The target was the bacterial large ribosomal subunit protein uL29.

Target sequence: MTIEEVRKLSDKDLAQKVYELKGDLLSLRFQAKAGQLDNGAKITACRKDIARCLTVENERKAAAKEAAAK

Starting antibody Fv, numbered sequentially along each chain: VH: QVQLVQSGAEVKKPGSSVKVSCKASGGTFSQSTISWVRQAPGQGLEYLGWIRLFSGRTKYNEKFKGRVTITADKSTSTAYMELSSLRSEDTAVYYCARGDEGFSLSQSFQYWGQGTMVTVSS VL: DVVMTQSPLSLPVTLGQPASISCRSSQSLPPSEPNTDLYWFQQRPGQSPRRLIYKFSNRDSGVPDRFSGSGSGTDFTLKISRVEAEDVGVYYCMQDKQGSYTFGQGTKLEIK

The two are predicted to dock like this:
Amino acid sequence: MTIEEVRKLSDKDLAQKVYELKGDLLSLRFQAKAGQLDNGAKITACRKDIARCLTVENERKAAAKEAAAK
Amino acid sequence: QVQLVQSGAEVKKPGSSVKVSCKASGGTFSQSTISWVRQAPGQGLEYLGWIRLFSGRTKYNEKFKGRVTITADKSTSTAYMELSSLRSEDTAVYYCARGDEGFSLSQSFQYWGQGTMVTVSS
Amino acid sequence: DVVMTQSPLSLPVTLGQPASISCRSSQSLPPSEPNTDLYWFQQRPGQSPRRLIYKFSNRDSGVPDRFSGSGSGTDFTLKISRVEAEDVGVYYCMQDKQGSYTFGQGTKLEIK
């Protein structure tokens, strides 16, 4: 998914997406340890999607902190 | 267009197993969640479990844990639900349902298969 | 387990009149809580279920605006402002708490 798609998510939906992706990542890592995953491409893609979500969360936290400090 | 086409009706004996298929077309199969729901004749809907197609992560209704296995084959865009140790109470129409790509679990059940009748006769 | 209780279970309605279907959950389902959602489905006679409402109150594409979902906490309502003949069928609520789904028993809507 793209950063543009991530920016359309509400705070609730963004938090939901992070939990969903972390669950997927855990499952993929377990498969890799069991020798059932061909390569790390799915793990890398999942980690990149998590990073995009966290970037947007951090931007929103920073914007909220700045507004409160006015 | 997303479409879900399920395998045909089955008649089974108690104690056996059934495996229902759900072939998806349209959209991106690998990024959705496939959920399974059943409906006994004249009764309501009952959730069985789901699979995240990207990761293969599953979750099952506790009532059916140990009897239900949900799998998927990405190369054929097909999800499967297998129910073991069949009883007459398992007689029902079994549905698959799919959500939108890239959305949260709250977007599930947007598209439904046509249903598969499974009859367990003693 | 979250139990979903619908009322009424049978709902005869005159064409053109409003209808209201209630759904109560055994645990609170706040709309603001992550991983917590509420759905409404319609099942016409002989058909697969069709999603009407997701995320408590959002109508699906193609669902007429005479359908609306409302409520919070433990009490949720599906309203049909003016019942049409095509609305005959069974209506289900469903809760989603962390990917664990539970349906209500269903409400059979019939035209008098």

Every structure and binding outcome described here was predicted by computation rather than measured.

The first candidate combined heavy R52A with light P31D, E33D and K55N, and predicted affinity fell sharply. Heavy R52 had formed salt bridges with target E20 and D24, and light K55 another with target D13. The variant could not be placed reliably, but removing positive partners for those acidic residues was a likely cause.

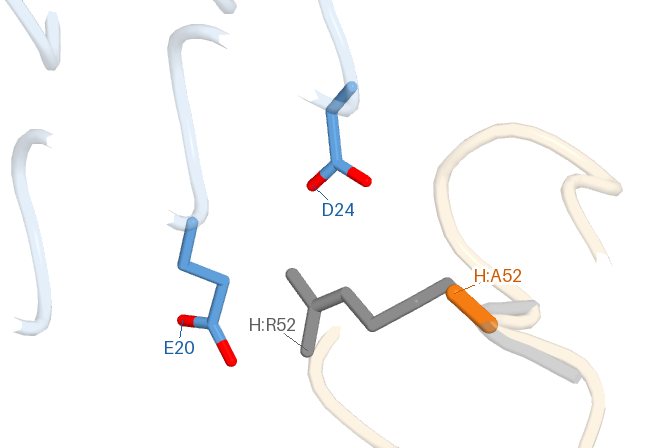
Heavy R52A overlaid on the earlier pose, with the old side chain gray, the new one orange and target E20 and D24 blue. In every panel, a dashed line is a polar contact in that particular model; the text counts only contacts that most of the models share.

Heavy R52H with light P31L was also predicted to bind far more weakly, with no dependable pose. Histidine is shorter than arginine and mostly uncharged, so it probably could not replace the salt bridges. The light swap may also have disturbed a backbone hydrogen bond between P31 and target K12.

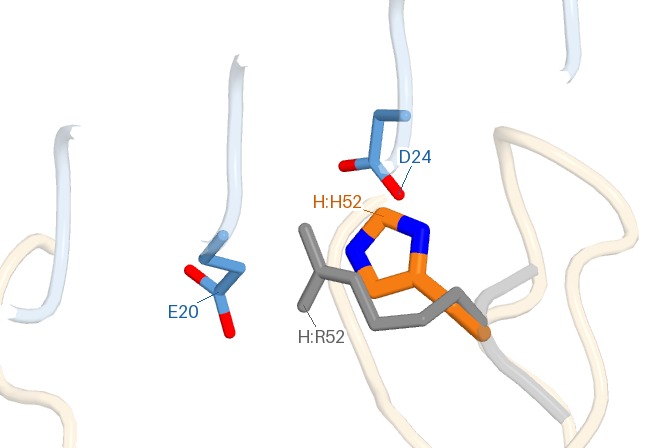
Heavy R52H overlaid on the earlier pose, beside target E20 and D24.

Swapping in heavy S55Y and S104L with light P34Y and K55N was computed to be unfavorable. Heavy S55 had hydrogen-bonded to target D24 while lying against L28, a spot that may have been too tight for tyrosine. Light K55N also removed the charge facing target D13. The new contacts were too uncertain to separate these explanations.

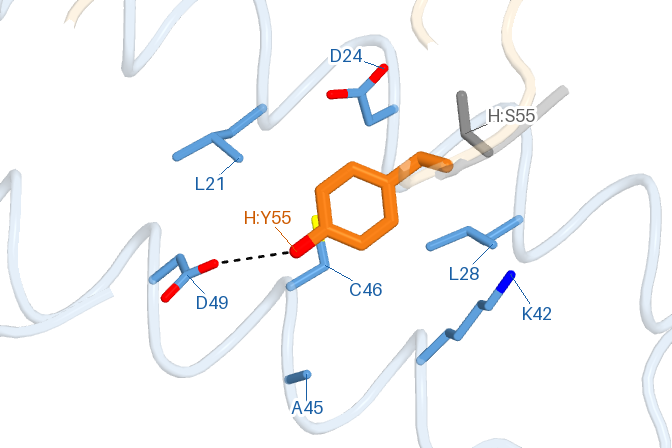
Heavy S55Y among target residues including D24, L28 and K42.

With heavy F103L and light Q98L, predicted affinity rose. Heavy F103 had made a backbone hydrogen bond with target K17, whereas the leucine rested against target E5 and L9. Light position 98, previously without a lasting contact, now met target Y19. Added nonpolar contact plausibly helped, although neither swap could be credited alone. This became the working design.

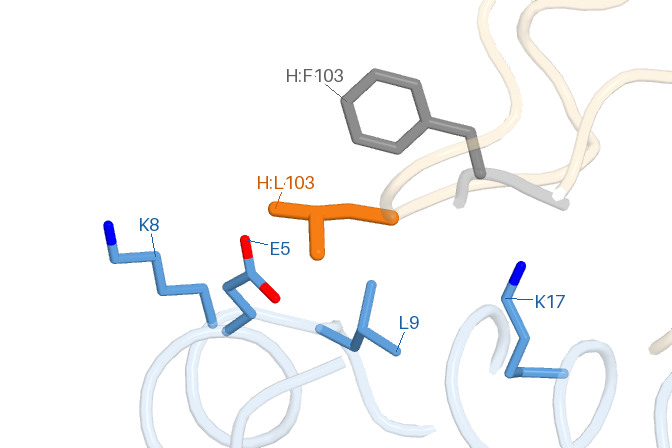
Heavy F103L with target E5, K8, L9 and K17.

Adding heavy L53V, light S32D and light N35G gave a candidate expected to be a stronger binder. The contacts did not explain why. Heavy position 53 stayed off the target, and light D32 only grazed target K12, though their charges were complementary. Light G35 kept the backbone hydrogen bond to target Q16 but lost the asparagine's packing against Q16 and Y19. A salt bridge from heavy R57 to target D24 also disappeared, as did packing of heavy L105 against Q16. All three swaps were carried forward.

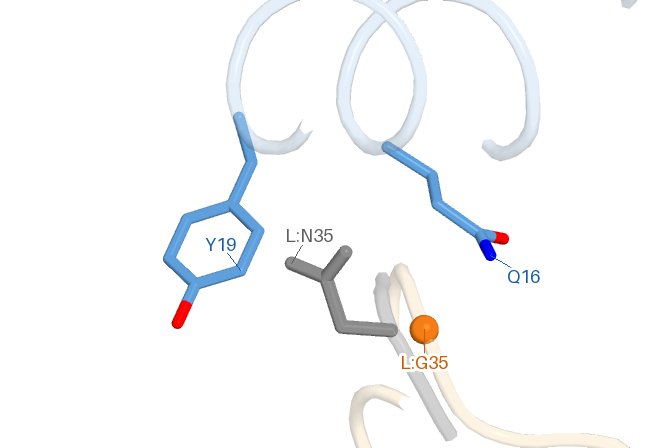
Light N35G with target Q16 and Y19.

Heavy L105Q and light P34Q together were computed to be strongly unfavorable. The leucine had lain against target K17 and the proline against target A15 and Q16, while both glutamines made only glancing contact. Backbone hydrogen bonds from light P31 and T36 to target K12, and from light G35 to Q16, vanished too. This suggested that the proline had helped shape the whole CDR-L1 loop.

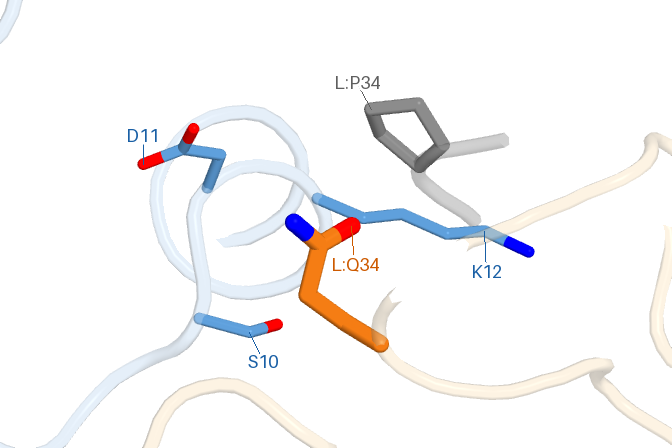
Light P34Q near target S10, D11 and K12, with the old binder overlaid on the new pose.

The next candidate carried heavy E101D, G102S and L103T plus light L98Q, and predicted affinity was essentially unchanged. Heavy D101 and S102 gained backbone hydrogen bonds with target K17, while replacing the leucines loosened the packing against target E5 and Y19. Gains and losses may have cancelled, and the working design stayed as it was.

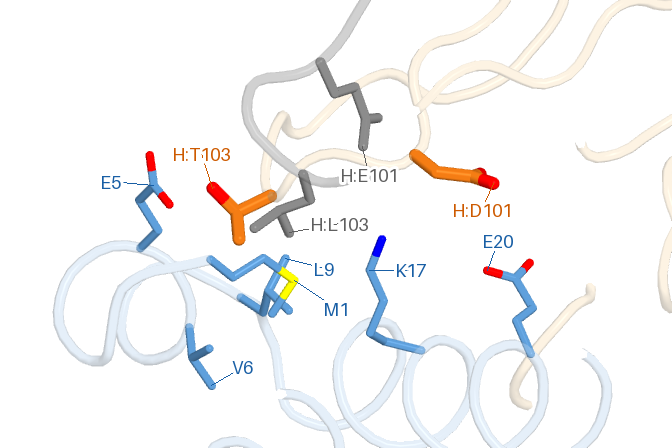
Heavy L103T and E101D with target residues including M1, E5, L9 and K17.

Predicted affinity dropped steeply with heavy F54Y, heavy L105Q and light P34S. The original residues had rested against target K42, K17 and the A15/Q16 pair, respectively. Each swap added polarity, which may have suited those surfaces poorly, since even lysine offers a long hydrocarbon stem for packing. No trustworthy pose emerged to confirm this.

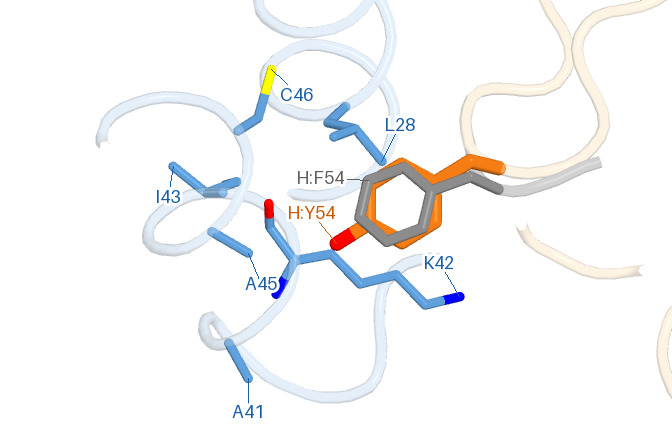
Heavy F54Y with target residues including L28, K42, A45 and C46.

Heavy G102Y with light E33Y and F56G was expected to be a much weaker binder. Heavy G102 had made no stable contact, and both light residues had only brushed target K12. With the variant's placement unresolved, the contacts offered little explanation, although exchanging glycines and aromatic residues could have altered loop shape.

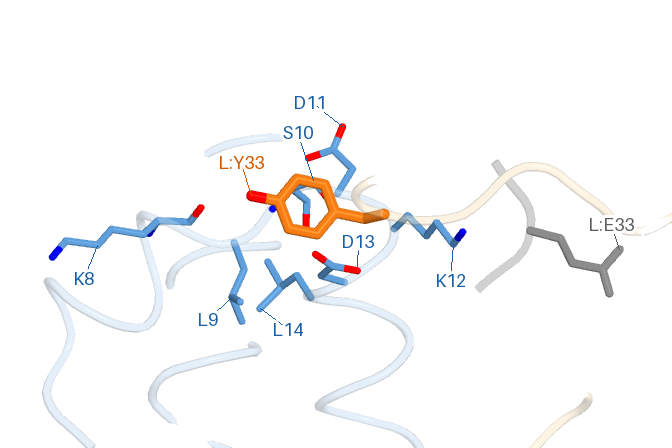
Light E33Y overlaid on the earlier pose, beside the target stretch from K8 to L14.

A candidate bearing heavy S106R and light P31R, P34W and L98Y was predicted to bind much more weakly. It replaced both CDR-L1 prolines, which had contacted target K12, A15 and Q16, as well as the leucine against target Y19. Its pose was uncertain, but a less rigid loop and new arginines near target K12 and K17 were plausible liabilities.

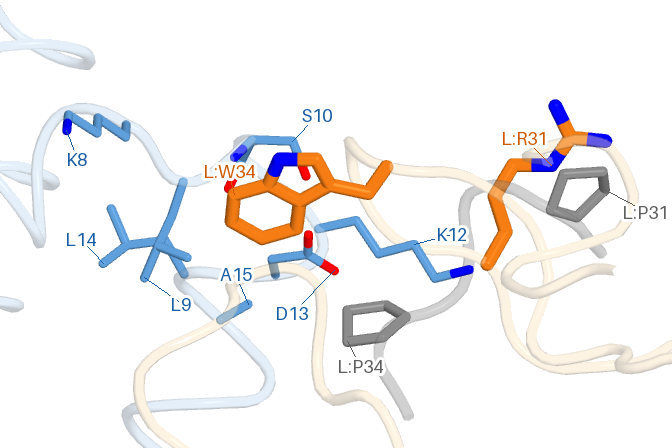
Light P34W and P31R overlaid on the earlier pose, near target K12, D13 and A15.

Combining heavy F54Y and S55G with light T36S and F56H made predicted affinity fall a long way. Glycine lacked the hydroxyl that heavy S55 had offered target D24, and tyrosine added one where heavy F54 had met target K42. Light T36 had also shared a backbone hydrogen bond with target K12. Without a reliable pose, the cause remained open.

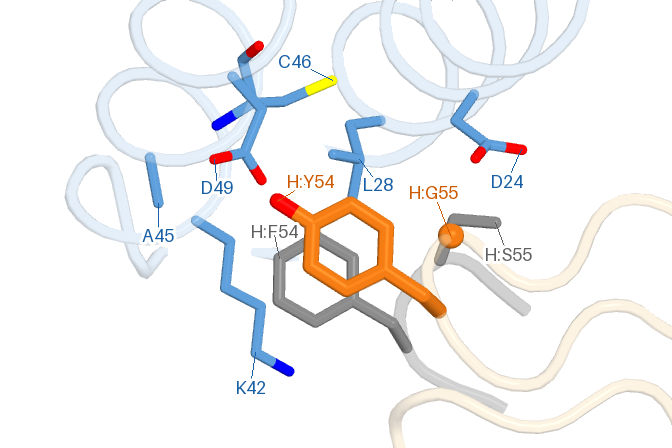
Heavy F54Y and S55G with target residues including D24, L28 and K42.

The set of heavy R57K, heavy G102P, light D32R and light D37R was computed to be highly unfavorable. Light D37 had formed a salt bridge with target K12, and light D32 had sat nearby, so the arginines probably turned attraction into repulsion. Heavy R57's packing against target G23 and S27 may have suffered too, but the new arrangement could not be resolved.

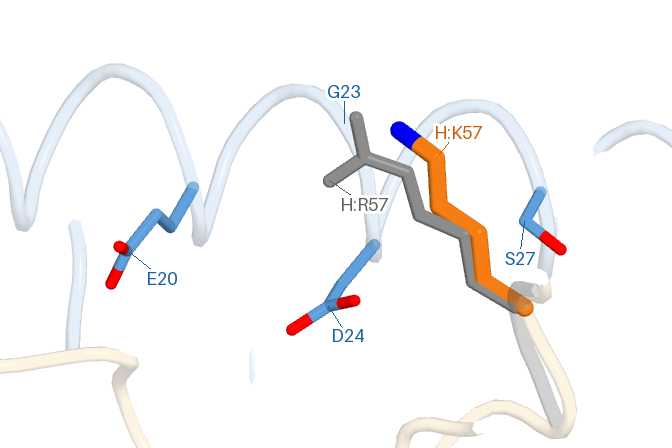
Heavy R57K overlaid on the earlier pose, with target E20, G23, D24 and S27.

Heavy T28S, Q31E and S108P with light D96S yielded a candidate predicted to bind more tightly. None of these positions made a stable target contact before or after, so direct interactions did not account for the gain. Proline may have stiffened CDR-H3, or the redistributed charge may have helped at a distance. These swaps joined the working design.

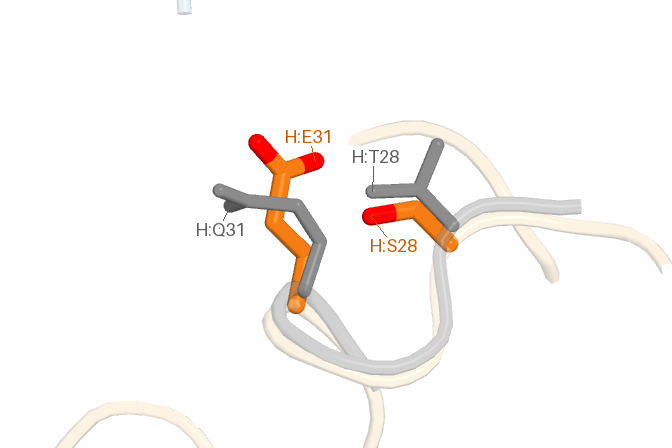
Heavy T28S and Q31E, with no target residue near enough to be drawn.

Next came heavy R52E and S55G with light E33D and L98F, for which predicted affinity fell drastically. The charge reversal put an acid where heavy R52 had paired with target E20 and D24, and heavy S55G removed another hydrogen-bond partner of D24. Repulsion at this acidic patch was a reasonable inference, although no convincing pose was found.

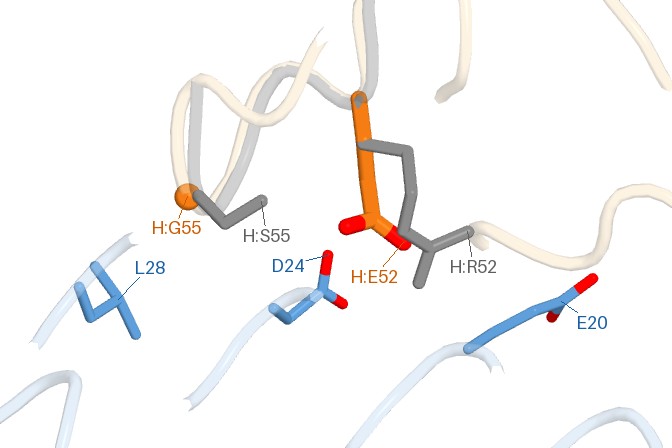
Heavy R52E and S55G overlaid on the earlier pose, beside target E20, D24 and L28.

With heavy L105I, light G35A and light L98K, the candidate was expected to be a weaker binder. Heavy I105 settled more closely against target L9 and D13, and light A35 added packing against target Q16 while keeping its backbone hydrogen bond. Light K98, however, lost the leucine's contact with target Y19. That loss, or the introduced charge, may have outweighed the extra packing.

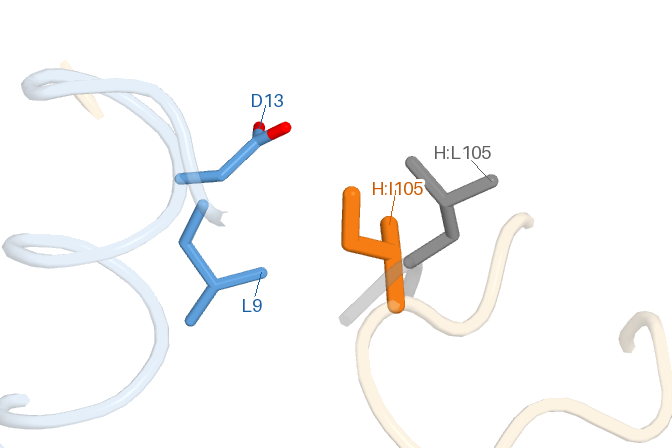
Heavy L105I with target L9 and D13.

The pair heavy R52Y and S55F was computed to be very unfavorable. Both original residues had made polar contacts with target D24, and the arginine had also reached E20. The variant had no well-defined placement, but bulky neutral rings seemed poor substitutes for a positive charge and a small hydroxyl facing carboxylates.

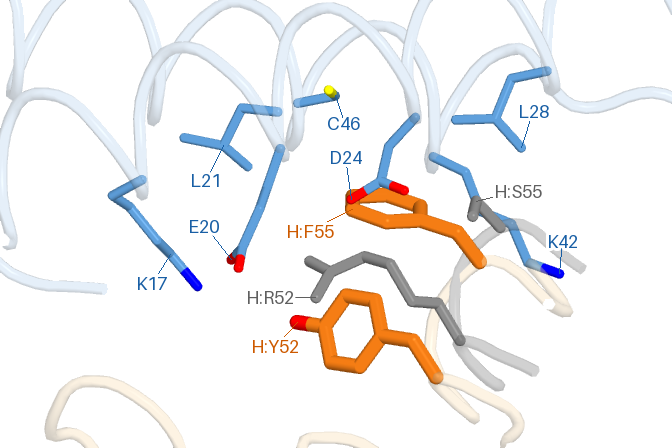
Heavy S55F and R52Y with target residues including E20, L21, D24 and L28.

Heavy S55L, R57N and L103G plus light D37I were predicted to weaken binding greatly. In a shifted pose, heavy L55 still touched target D24 and L28 but lacked the serine's hydrogen bonds, and heavy G103 lost contact with target M1. Light I37 lay against target Q16 instead of pairing with K12. Heavy F54 also left target L28, and light T36 lost its backbone bond to K12. A new hydrogen bond from heavy N57 to target D24 apparently could not compensate.

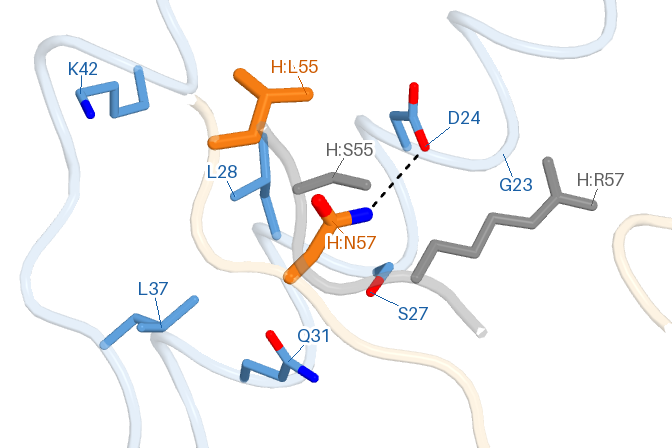
Heavy S55L and R57N with target residues including D24, S27, L28 and Q31.

Introducing heavy F54D and light G35S brought a large fall in predicted affinity. Heavy F54 had nestled against target L28 and K42 and made a backbone hydrogen bond with the latter, whereas aspartate hardly reached K42 despite its opposite charge. Light S35 kept the backbone bond to target Q16 and added packing, so losing the aromatic ring was the likelier cause.

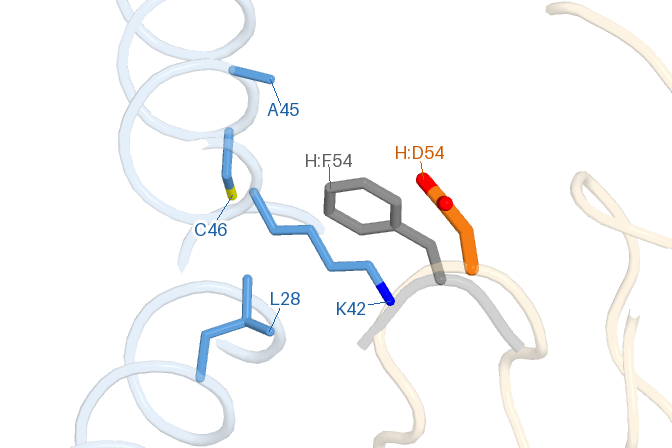
Heavy F54D with target L28, K42, A45 and C46.

The best design overall carried heavy T28S, Q31E, L53V, F103L and S108P with light S32D, N35G, D96S and Q98L. It was predicted to bind far more tightly than the starting Fv, with moderate confidence in the modelled interface.

Final sequence: VH: QVQLVQSGAEVKKPGSSVKVSCKASGGSFSESTISWVRQAPGQGLEYLGWIRVFSGRTKYNEKFKGRVTITADKSTSTAYMELSSLRSEDTAVYYCARGDEGLSLSQPFQYWGQGTMVTVSS VL: DVVMTQSPLSLPVTLGQPASISCRSSQSLPPDEPGTDLYWFQQRPGQSPRRLIYKFSNRDSGVPDRFSGSGSGTDFTLKISRVEAEDVGVYYCMQSKLGSYTFGQGTKLEIK

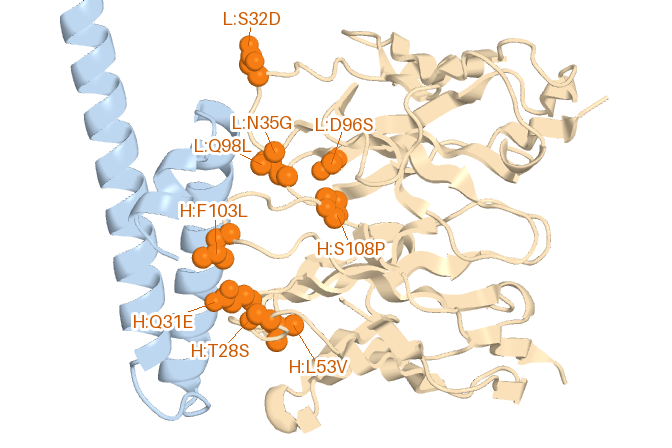
The final complex, with the target pale blue, the binder pale orange and side chains differing from the start shown as orange spheres.

Taken together, the predictions favored matching the target's charges: arginine at heavy 52 for target E20 and D24, aspartate at light 37 for target K12, and lysine at light 55 for target D13. Beside the acidic patch, they favored phenylalanine at heavy 54 against target L28 and K42, and a small hydrogen-bonding serine at heavy 55. In CDR-L1, the preferred combination was light P31, P34, G35 and T36, which held target K12, A15 and Q16 largely through backbone bonds and proline packing. Leucines at light 98 and heavy 103 suited target Y19 and the target's N-terminal region, although polar replacements were tolerated alongside new backbone bonds to target K17.

The predictions disfavored candidates that removed or reversed the paired charges, put bulk or glycine at heavy 55, made heavy 54 more polar, or replaced the CDR-L1 prolines. Because every candidate carried several swaps, these preferences for individual positions remained inferences.